# Refining a nanobody against a Pedomonas SCP2 domain

Our starting design was a nanobody that sat against a largely helical, hydrophobic face of its target, an SCP2 sterol-binding domain-containing protein from Pedomonas.

The target: MTLAELTEKLRGKAREDLGLRKTIKLDFGNEGIIRFDGTTTPNTVSNDDGPADCTIKVKLADFLDIMTGRKSAQAAFLFGKVRVEGDMGVAMQLSRLVG

The starting nanobody: QVQLQESGGGLVQPGGSLRLSCAASGRTSSGDANSWFRQAPGKEREFVAVAFWGIGRTFYADSVQGRFTVSRDDAKNTVYLQMNSLKPEDTAVYYCAIISAYSRFFKFDYWGQGTQVTVSS

The two are predicted to dock like this:
Amino acid sequence: MTLAELTEKLRGKAREDLGLRKTIKLDFGNEGIIRFDGTTTPNTVSNDDGPADCTIKVKLADFLDIMTGRKSAQAAFLFGKVRVEGDMGVAMQLSRLVG
Amino acid sequence: QVQLQESGGGLVQPGGSLRLSCAASGRTSSGDANSWFRQAPGKEREFVAVAFWGIGRTFYADSVQGRFTVSRDDAKNTVYLQMNSLKPEDTAVYYCAIISAYSRFFKFDYWGQGTQVTVSS
């Protein structure tokens, strides 16, 4: 699954108004960014960089493994594959977007 | 099949302390993470703390950092939230929750019923 395919998948999910009211940035490093803005009507998803309430730093391959159930998020966090910057409370709600 | 029951709430003066308990019954895992949330009347539920026991890391909301501490007693299958230097702004119903070790993206699999904390002179 490519960044563009993942972006469209999440954009489709965001159209359902997830109730987050926060911004989340998925930072895949050199593979790009997906930024979710839950503060707008409608909610938006883009590949543009910007500020976010919470940034999740992870490789795209690891993110896809977590999303498909091949890895657990807690295990990835334990082994440093996932890093969280900013509002941890927002990170605790990530499953509304990606789950 | 985990049931969570909070206890230890009550009325306390500003500057006081309370210890909340979250007793779990049913099957739990040492890799599970425990979290506390709170909800004041007319407000959204807000994050208070999370402890990832498997990695030995605990995170707190800025509003409670340095005043609240999460701990556990494995023999009693109970998690605690020690709340010190309480302020009227801490008044809320406090909920405990569990994130399964196998959870994708920090999904909260089990929630308690809540315990009321009121900080008032």
């Amino acid at each position: 699954m490519t960044l563009a395919e993942l972006t469209e998948k999440l954009r489709g999910k965001a159209r359902e108004d997830l109730g987050l009211r926060k911004t989340i940035k998925l930072d895949f490093g050199n593979e790009g960014i997906i930024r979710f803005d839950g503060t707008t009507t409608p909610n938006t998803v883009s590949n543009d960089d910007g500020p976010a309430d919470c940034t999740i730093k992870v490789k795209l391959a690891d993110f896809l493994d977590i999303m498909t159930g091949r890895k657990s998020a807690q295990a990835a966090f334990l082994f440093g594959k996932v890093r969280v910057e900013g509002d941890m409370g927002v990170a605790m709600q990530l499953s509304r977007l990606v789950g | 099949q985990v049931q969570l029951q909070e206890s230890g709430g009550g009325l306390v003066q500003p500057g006081g302390s309370l210890r909340l308990s979250c007793a779990a019954s049913g099957r739990t895992s040492s890799g599970d993470a425990n979290s506390w949330f709170r909800q004041a009347p007319g407000k959204e539920r807000e994050f208070v703390a999370v402890a990832f026991w498997g990695i030995g890391r605990t995170f707190y909301a800025d509003s409670v950092q340095g005043r609240f501490t999460v701990s556990r007693d494995d023999a009693k299958n109970t998690v605690y939230l020690q709340m010190n230097s309480l302020k009227p702004e801490d008044t809320a119903v406090y909920y405990c929750a569990i994130i399964s070790a196998y959870s994708r993206f920090f999904k909260f699999d089990y929630w308690g019923q809540g315990t009321q904390v009121t900080v008032s002179s």

Numbering runs sequentially along each chain, without antibody conventions. CDR2 lay over target F77 and L78, framework F47 met target M88 and M92, and CDR3 hydrogen-bonded along target S72 to Q74.

All structures and binding changes here were computed, not measured in the lab. Each round mutated the parent, the best nanobody up to that point.

## F52T

We began in CDR2, where F52 rested on target Q74, F77 and M92. Relative to the parent, F52T was predicted to strongly disfavor complex formation. No reliable pose emerged, so we can only infer that small, polar threonine could not replace the ring.

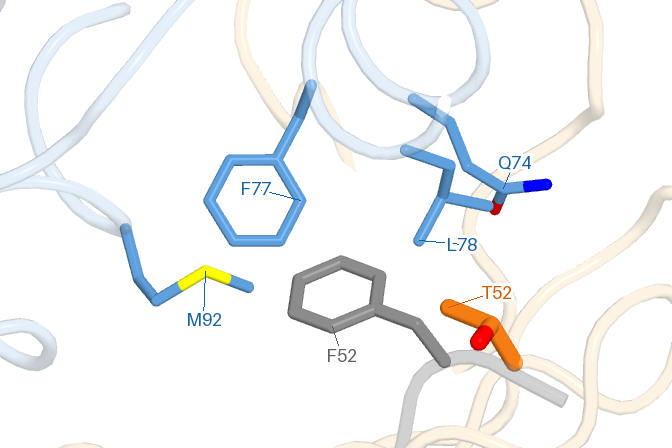
F52T near target Q74, F77, L78 and M92, with the old side chain gray, the new one orange and target residues blue. Each close-up shows one of several predicted models, with close polar atoms joined by dashes; the text counts only contacts that most of the models share.

## F108P

In CDR3, F108 leaned on target M92. The F108P variant looked like a far better binder in the model and became the parent. Proline kept that contact, and nanobody F37 and I99 joined it, while F52 left M92 and S103 lost its backbone bond to target A73. Perhaps the smaller, rigid residue let its neighbors close around the methionine.

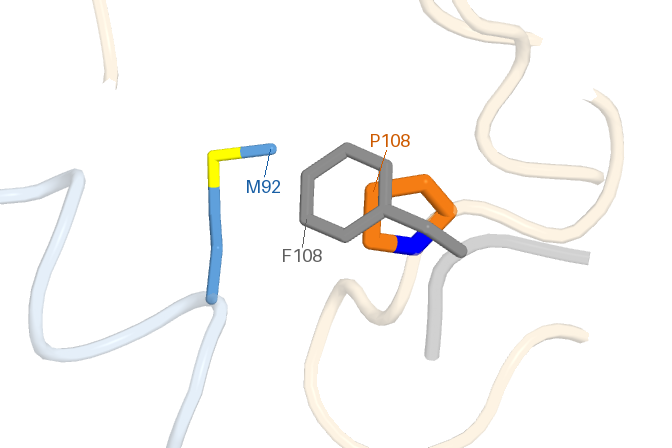
F108P beside target M92.

## G54V

G54 in CDR2 only grazed target L78. Placed in the parent, G54V left predicted binding where it was. Valine hardly reached L78 either, so we kept glycine.

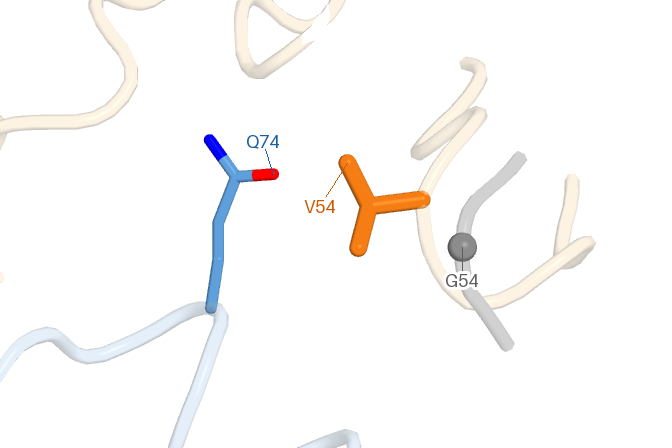
G54V near target Q74.

## A101D

In CDR3, A101 made a backbone hydrogen bond to target S72. With A101D swapped in, the nanobody was expected to bind much like the parent, which stayed. The bond survived, plausibly because it needed no particular side chain.

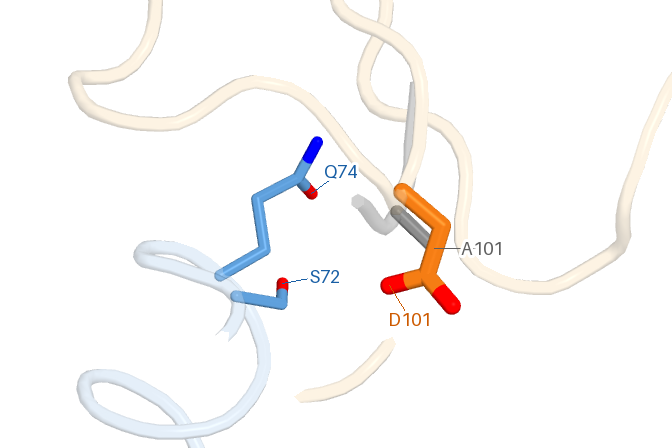
A101D with target S72 and Q74.

## F52Y and Y102K

F52 now lay against target Q74, F77 and M88, while Y102 in CDR3 brushed target S72. Predicted binding by the double mutant trailed the parent's. Both replacements kept the same partners, so contacts did not explain the loss, and this round alone could not assign it.

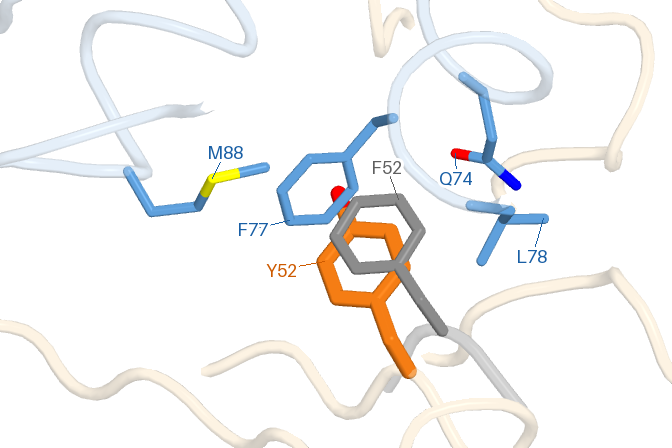
F52Y with target Q74, F77, L78 and M88.

## F59Y and F106H

F59 in CDR2 covered target F77 and M88, and F106 in CDR3 met target A73, Q74, F77, V84 and M92. The pair was computed to reduce affinity. Y59 kept its partners, but H106 held only A73 and F77, and nanobody I99 lost its bond to Q74. Extra polarity may have suited this greasy surface poorly, though neither mutation was tested alone.

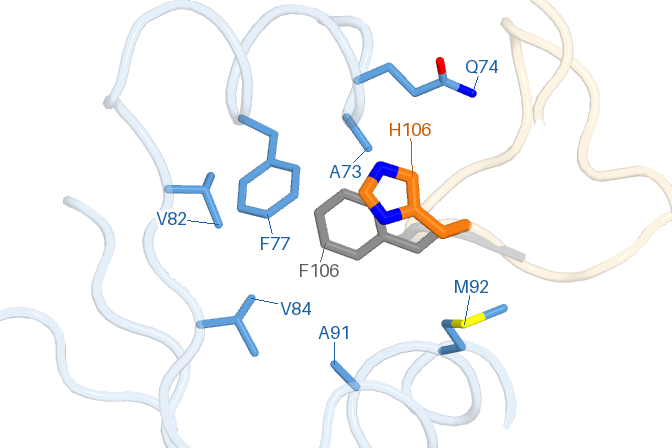
F106H with target A73, Q74, F77, V84 and M92.

## F52L

We returned to F52, which spanned target Q74, F77 and M88. Against the parent, F52L seemed to disfavor the modelled complex. Leucine reached only F77, while nanobody F47 lost target M88 and P108 lost target M92. Apparently hydrophobicity was not enough without the broad ring.

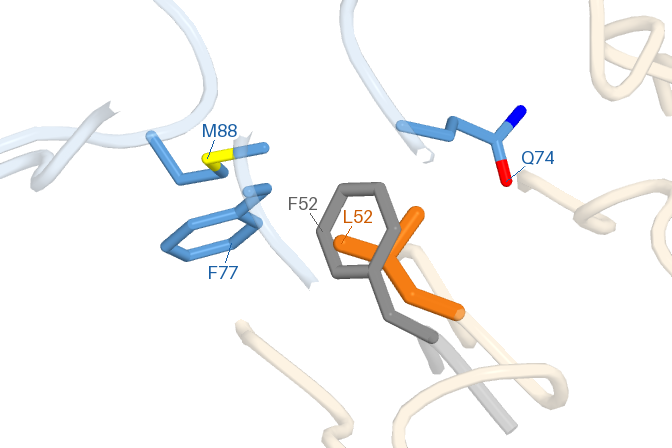
F52L with target Q74, F77 and M88.

## I55V

I55 in CDR2 nestled against target F77 and L78. The I55V variant looked neither better nor worse as a predicted binder, and isoleucine stayed. Valine kept both contacts, suggesting that the extra carbon was dispensable.

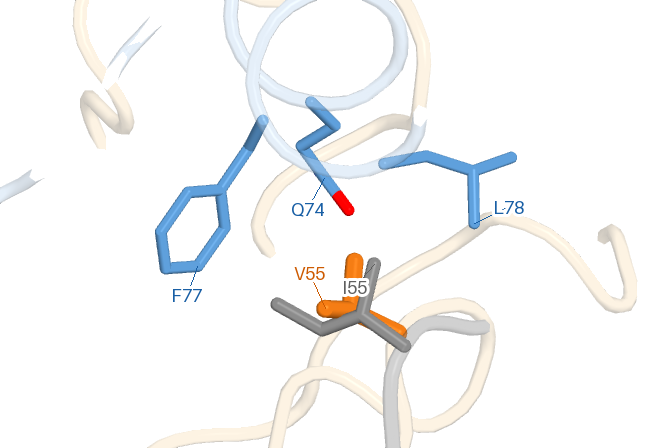
I55V with target Q74, F77 and L78.

## I55Y and P108F

Here I55, on target F77 and L78, became tyrosine, and P108, on target M92, reverted to phenylalanine. Together they shifted predicted binding sharply for the worse. Y55 moved to target L78 and F79, nanobody F52 left F77 and M88 for L78, and nanobody F37 slid from M92 to target Q93. Undoing the proline could account for much of the loss, leaving tyrosine's share unclear.

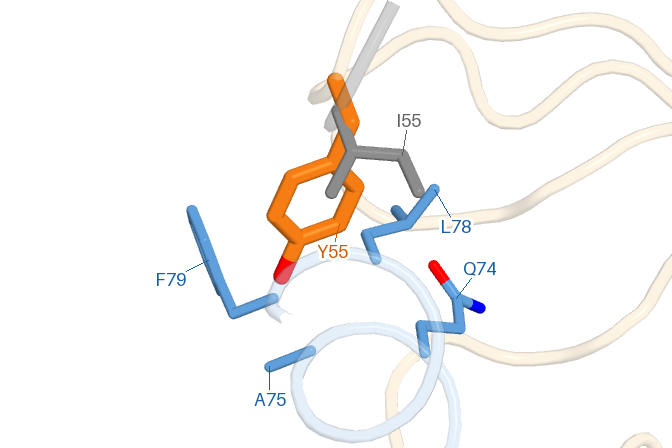
I55Y with target Q74, A75, L78 and F79, the old binder laid onto the new pose.

## F105I

F105 in CDR3 sat among target F63, I66, M67, L94 and V98. Swapping in F105I gave a weaker predicted binder. Isoleucine missed F63 and M67, and nanobody F106 lost target Q74. The shorter side chain probably underfilled this hydrophobic pocket.

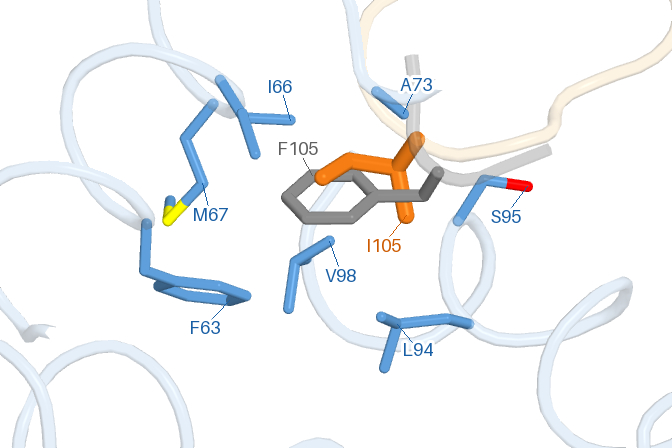
F105I among target F63, I66, M67, L94 and V98.

## R104K

Next door, R104 hydrogen-bonded to the backbone of target M67 and touched target G69. Modelled binding by R104K resembled that of the parent, which we retained. Lysine kept the bond and lay against M67, so either long donor seemed to serve.

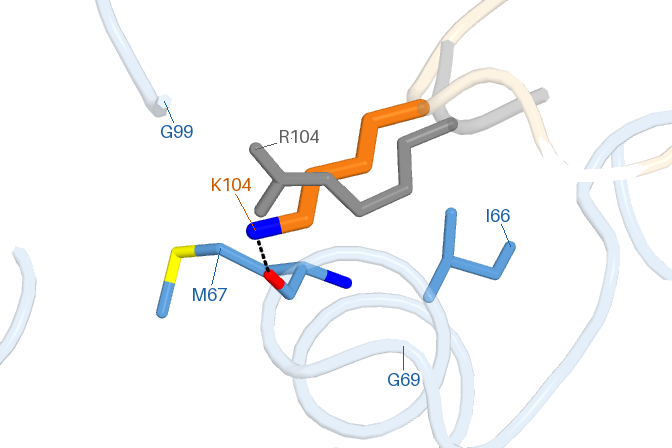
R104K with target I66, M67, G69 and G99.

## Y102K

Y102, which skimmed target S72, was now mutated alone. Y102K was computed to be affinity-neutral and was not kept. Lysine stayed just as peripheral. That pointed to F52Y as the cause of the earlier pair's loss, perhaps because its hydroxyl was unwelcome on a nonpolar patch.

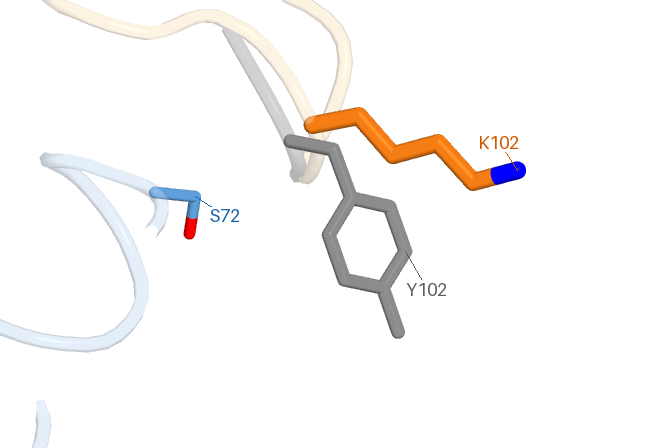
Y102K beside target S72.

## R104Y

R104 still bonded to the backbone of target M67, beside target G69. Relative to the parent, R104Y was predicted to favor complex formation, and it was carried forward. Tyrosine hydrogen-bonded to the backbones of target M67 and V98, and pressed against both, plus S95 and G99. Its ring probably supplied packing that arginine and lysine could not.

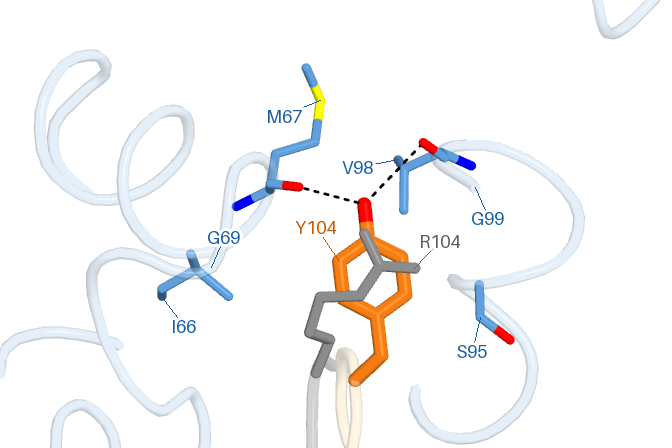
R104Y with target M67, S95, V98 and G99.

## F59H

F59 bridged target F77 and M88. The F59H variant looked like a worse binder in the model. Histidine kept M88 but lost F77, suggesting that a smaller, polar ring covered this patch less well.

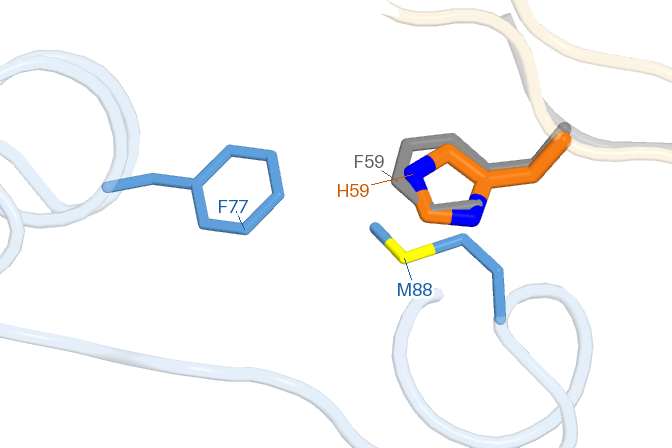
F59H with target F77 and M88.

## S35D and S103T

S35 in CDR1 barely met target M92, and S103 in CDR3 barely met target Q74. Placed in the parent, S35D and S103T shifted predicted binding very unfavorably. T103 gained a backbone bond to target A73, but nanobody F37 lost M92, Y104 lost its packing on target S95 and V98, and nanobody R45 approached the like-charged target R96. Aspartate beside a hydrophobic patch may have been costly, but the mutations were not separated.

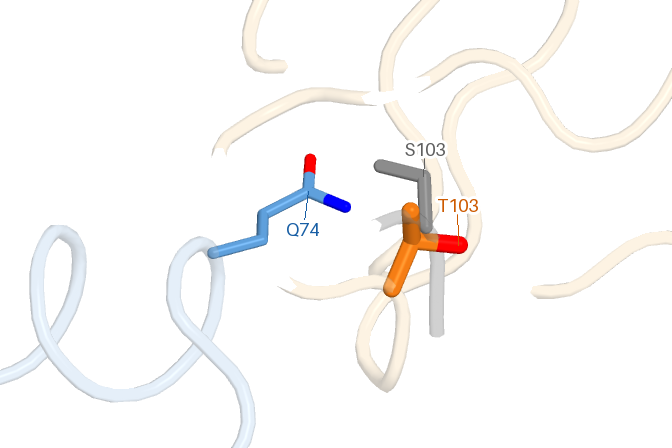
S103T near target Q74.

## D32Y and F106W

D32 in CDR1 had no stable contact, while F106 touched target A73, Q74, F77, M88 and M92. With D32Y and F106W swapped in, the nanobody became a stronger predicted binder and the new parent. Y32 lay on Q74 and bonded to its backbone, while W106 spread over target F77, V82, V84, M88, A91 and M92. Nanobody I99, S100 and A101 lost their backbone bonds to target Q74 and S72, though F105 gained one to Q74. Broader packing may have outweighed those losses, but neither mutation can claim the credit alone.

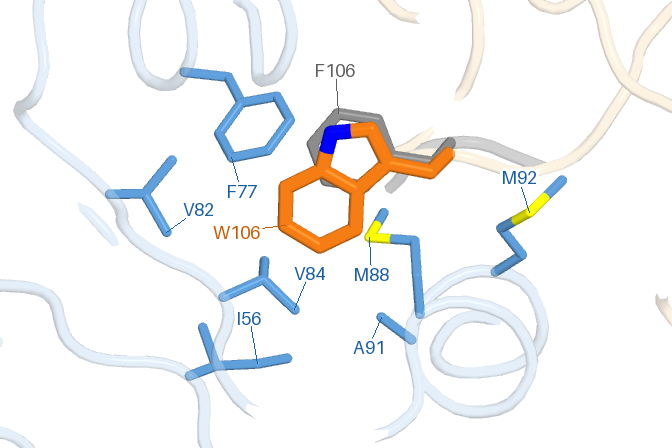
F106W with target F77, V82, V84, M88, A91 and M92.

## Y32H and F105L

Y32 and F105 both hydrogen-bonded to target Q74, with F105 also filling the pocket by target F63 and M67. Predicted binding by the Y32H and F105L variant fell behind the parent's. H32 hardly reached Q74, and L105, like isoleucine before it, missed F63 and M67. The backbone bonds from nanobody I99, S100 and A101 returned but apparently did not compensate. Either mutation could have contributed.

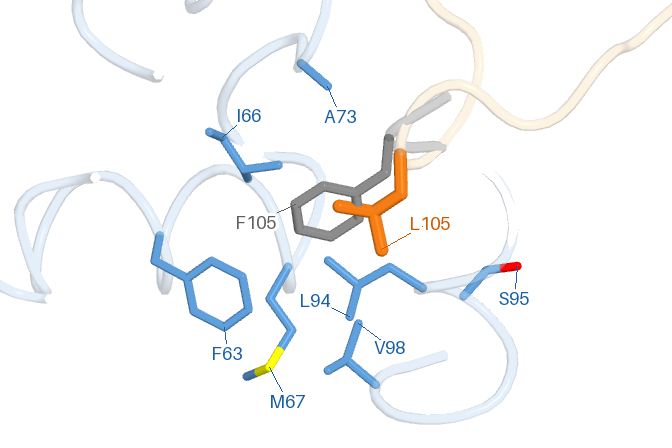
F105L among target F63, I66, M67, L94 and V98.

## What this target wants

The best design carried D32Y, R104Y, F106W and F108P. It was predicted to bind far better than the start, with a confidently modelled interface.

Its sequence: QVQLQESGGGLVQPGGSLRLSCAASGRTSSGYANSWFRQAPGKEREFVAVAFWGIGRTFYADSVQGRFTVSRDDAKNTVYLQMNSLKPEDTAVYYCAIISAYSYFWKPDYWGQGTQVTVSS

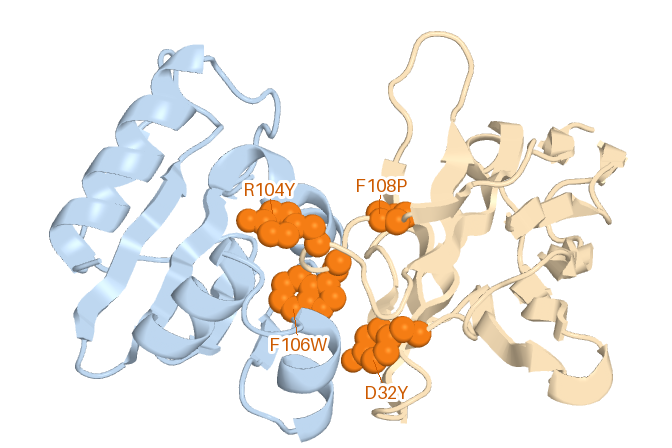
The final complex, with the target pale blue, the binder pale orange and side chains differing from the start as orange spheres.

The predictions favored broad, nonpolar coverage. On the nanobody, that meant phenylalanine at 52 and 59 over target F77 and M88, phenylalanine at 105 in the pocket by target F63 and M67, and proline at 108 beside target M92. Tyrosine suited 104, where it could both pack and hydrogen-bond. Tyrosine at 32 and tryptophan at 106 were favored as a pair.

Isoleucine or valine served at 55, and 54, 101 and 102 tolerated the substitutions tried. The predictions argued against shrinking the rings at 52, 59 and 105 or making those at 52 and 59 more polar, against phenylalanine at 108, and against combining S35D with S103T.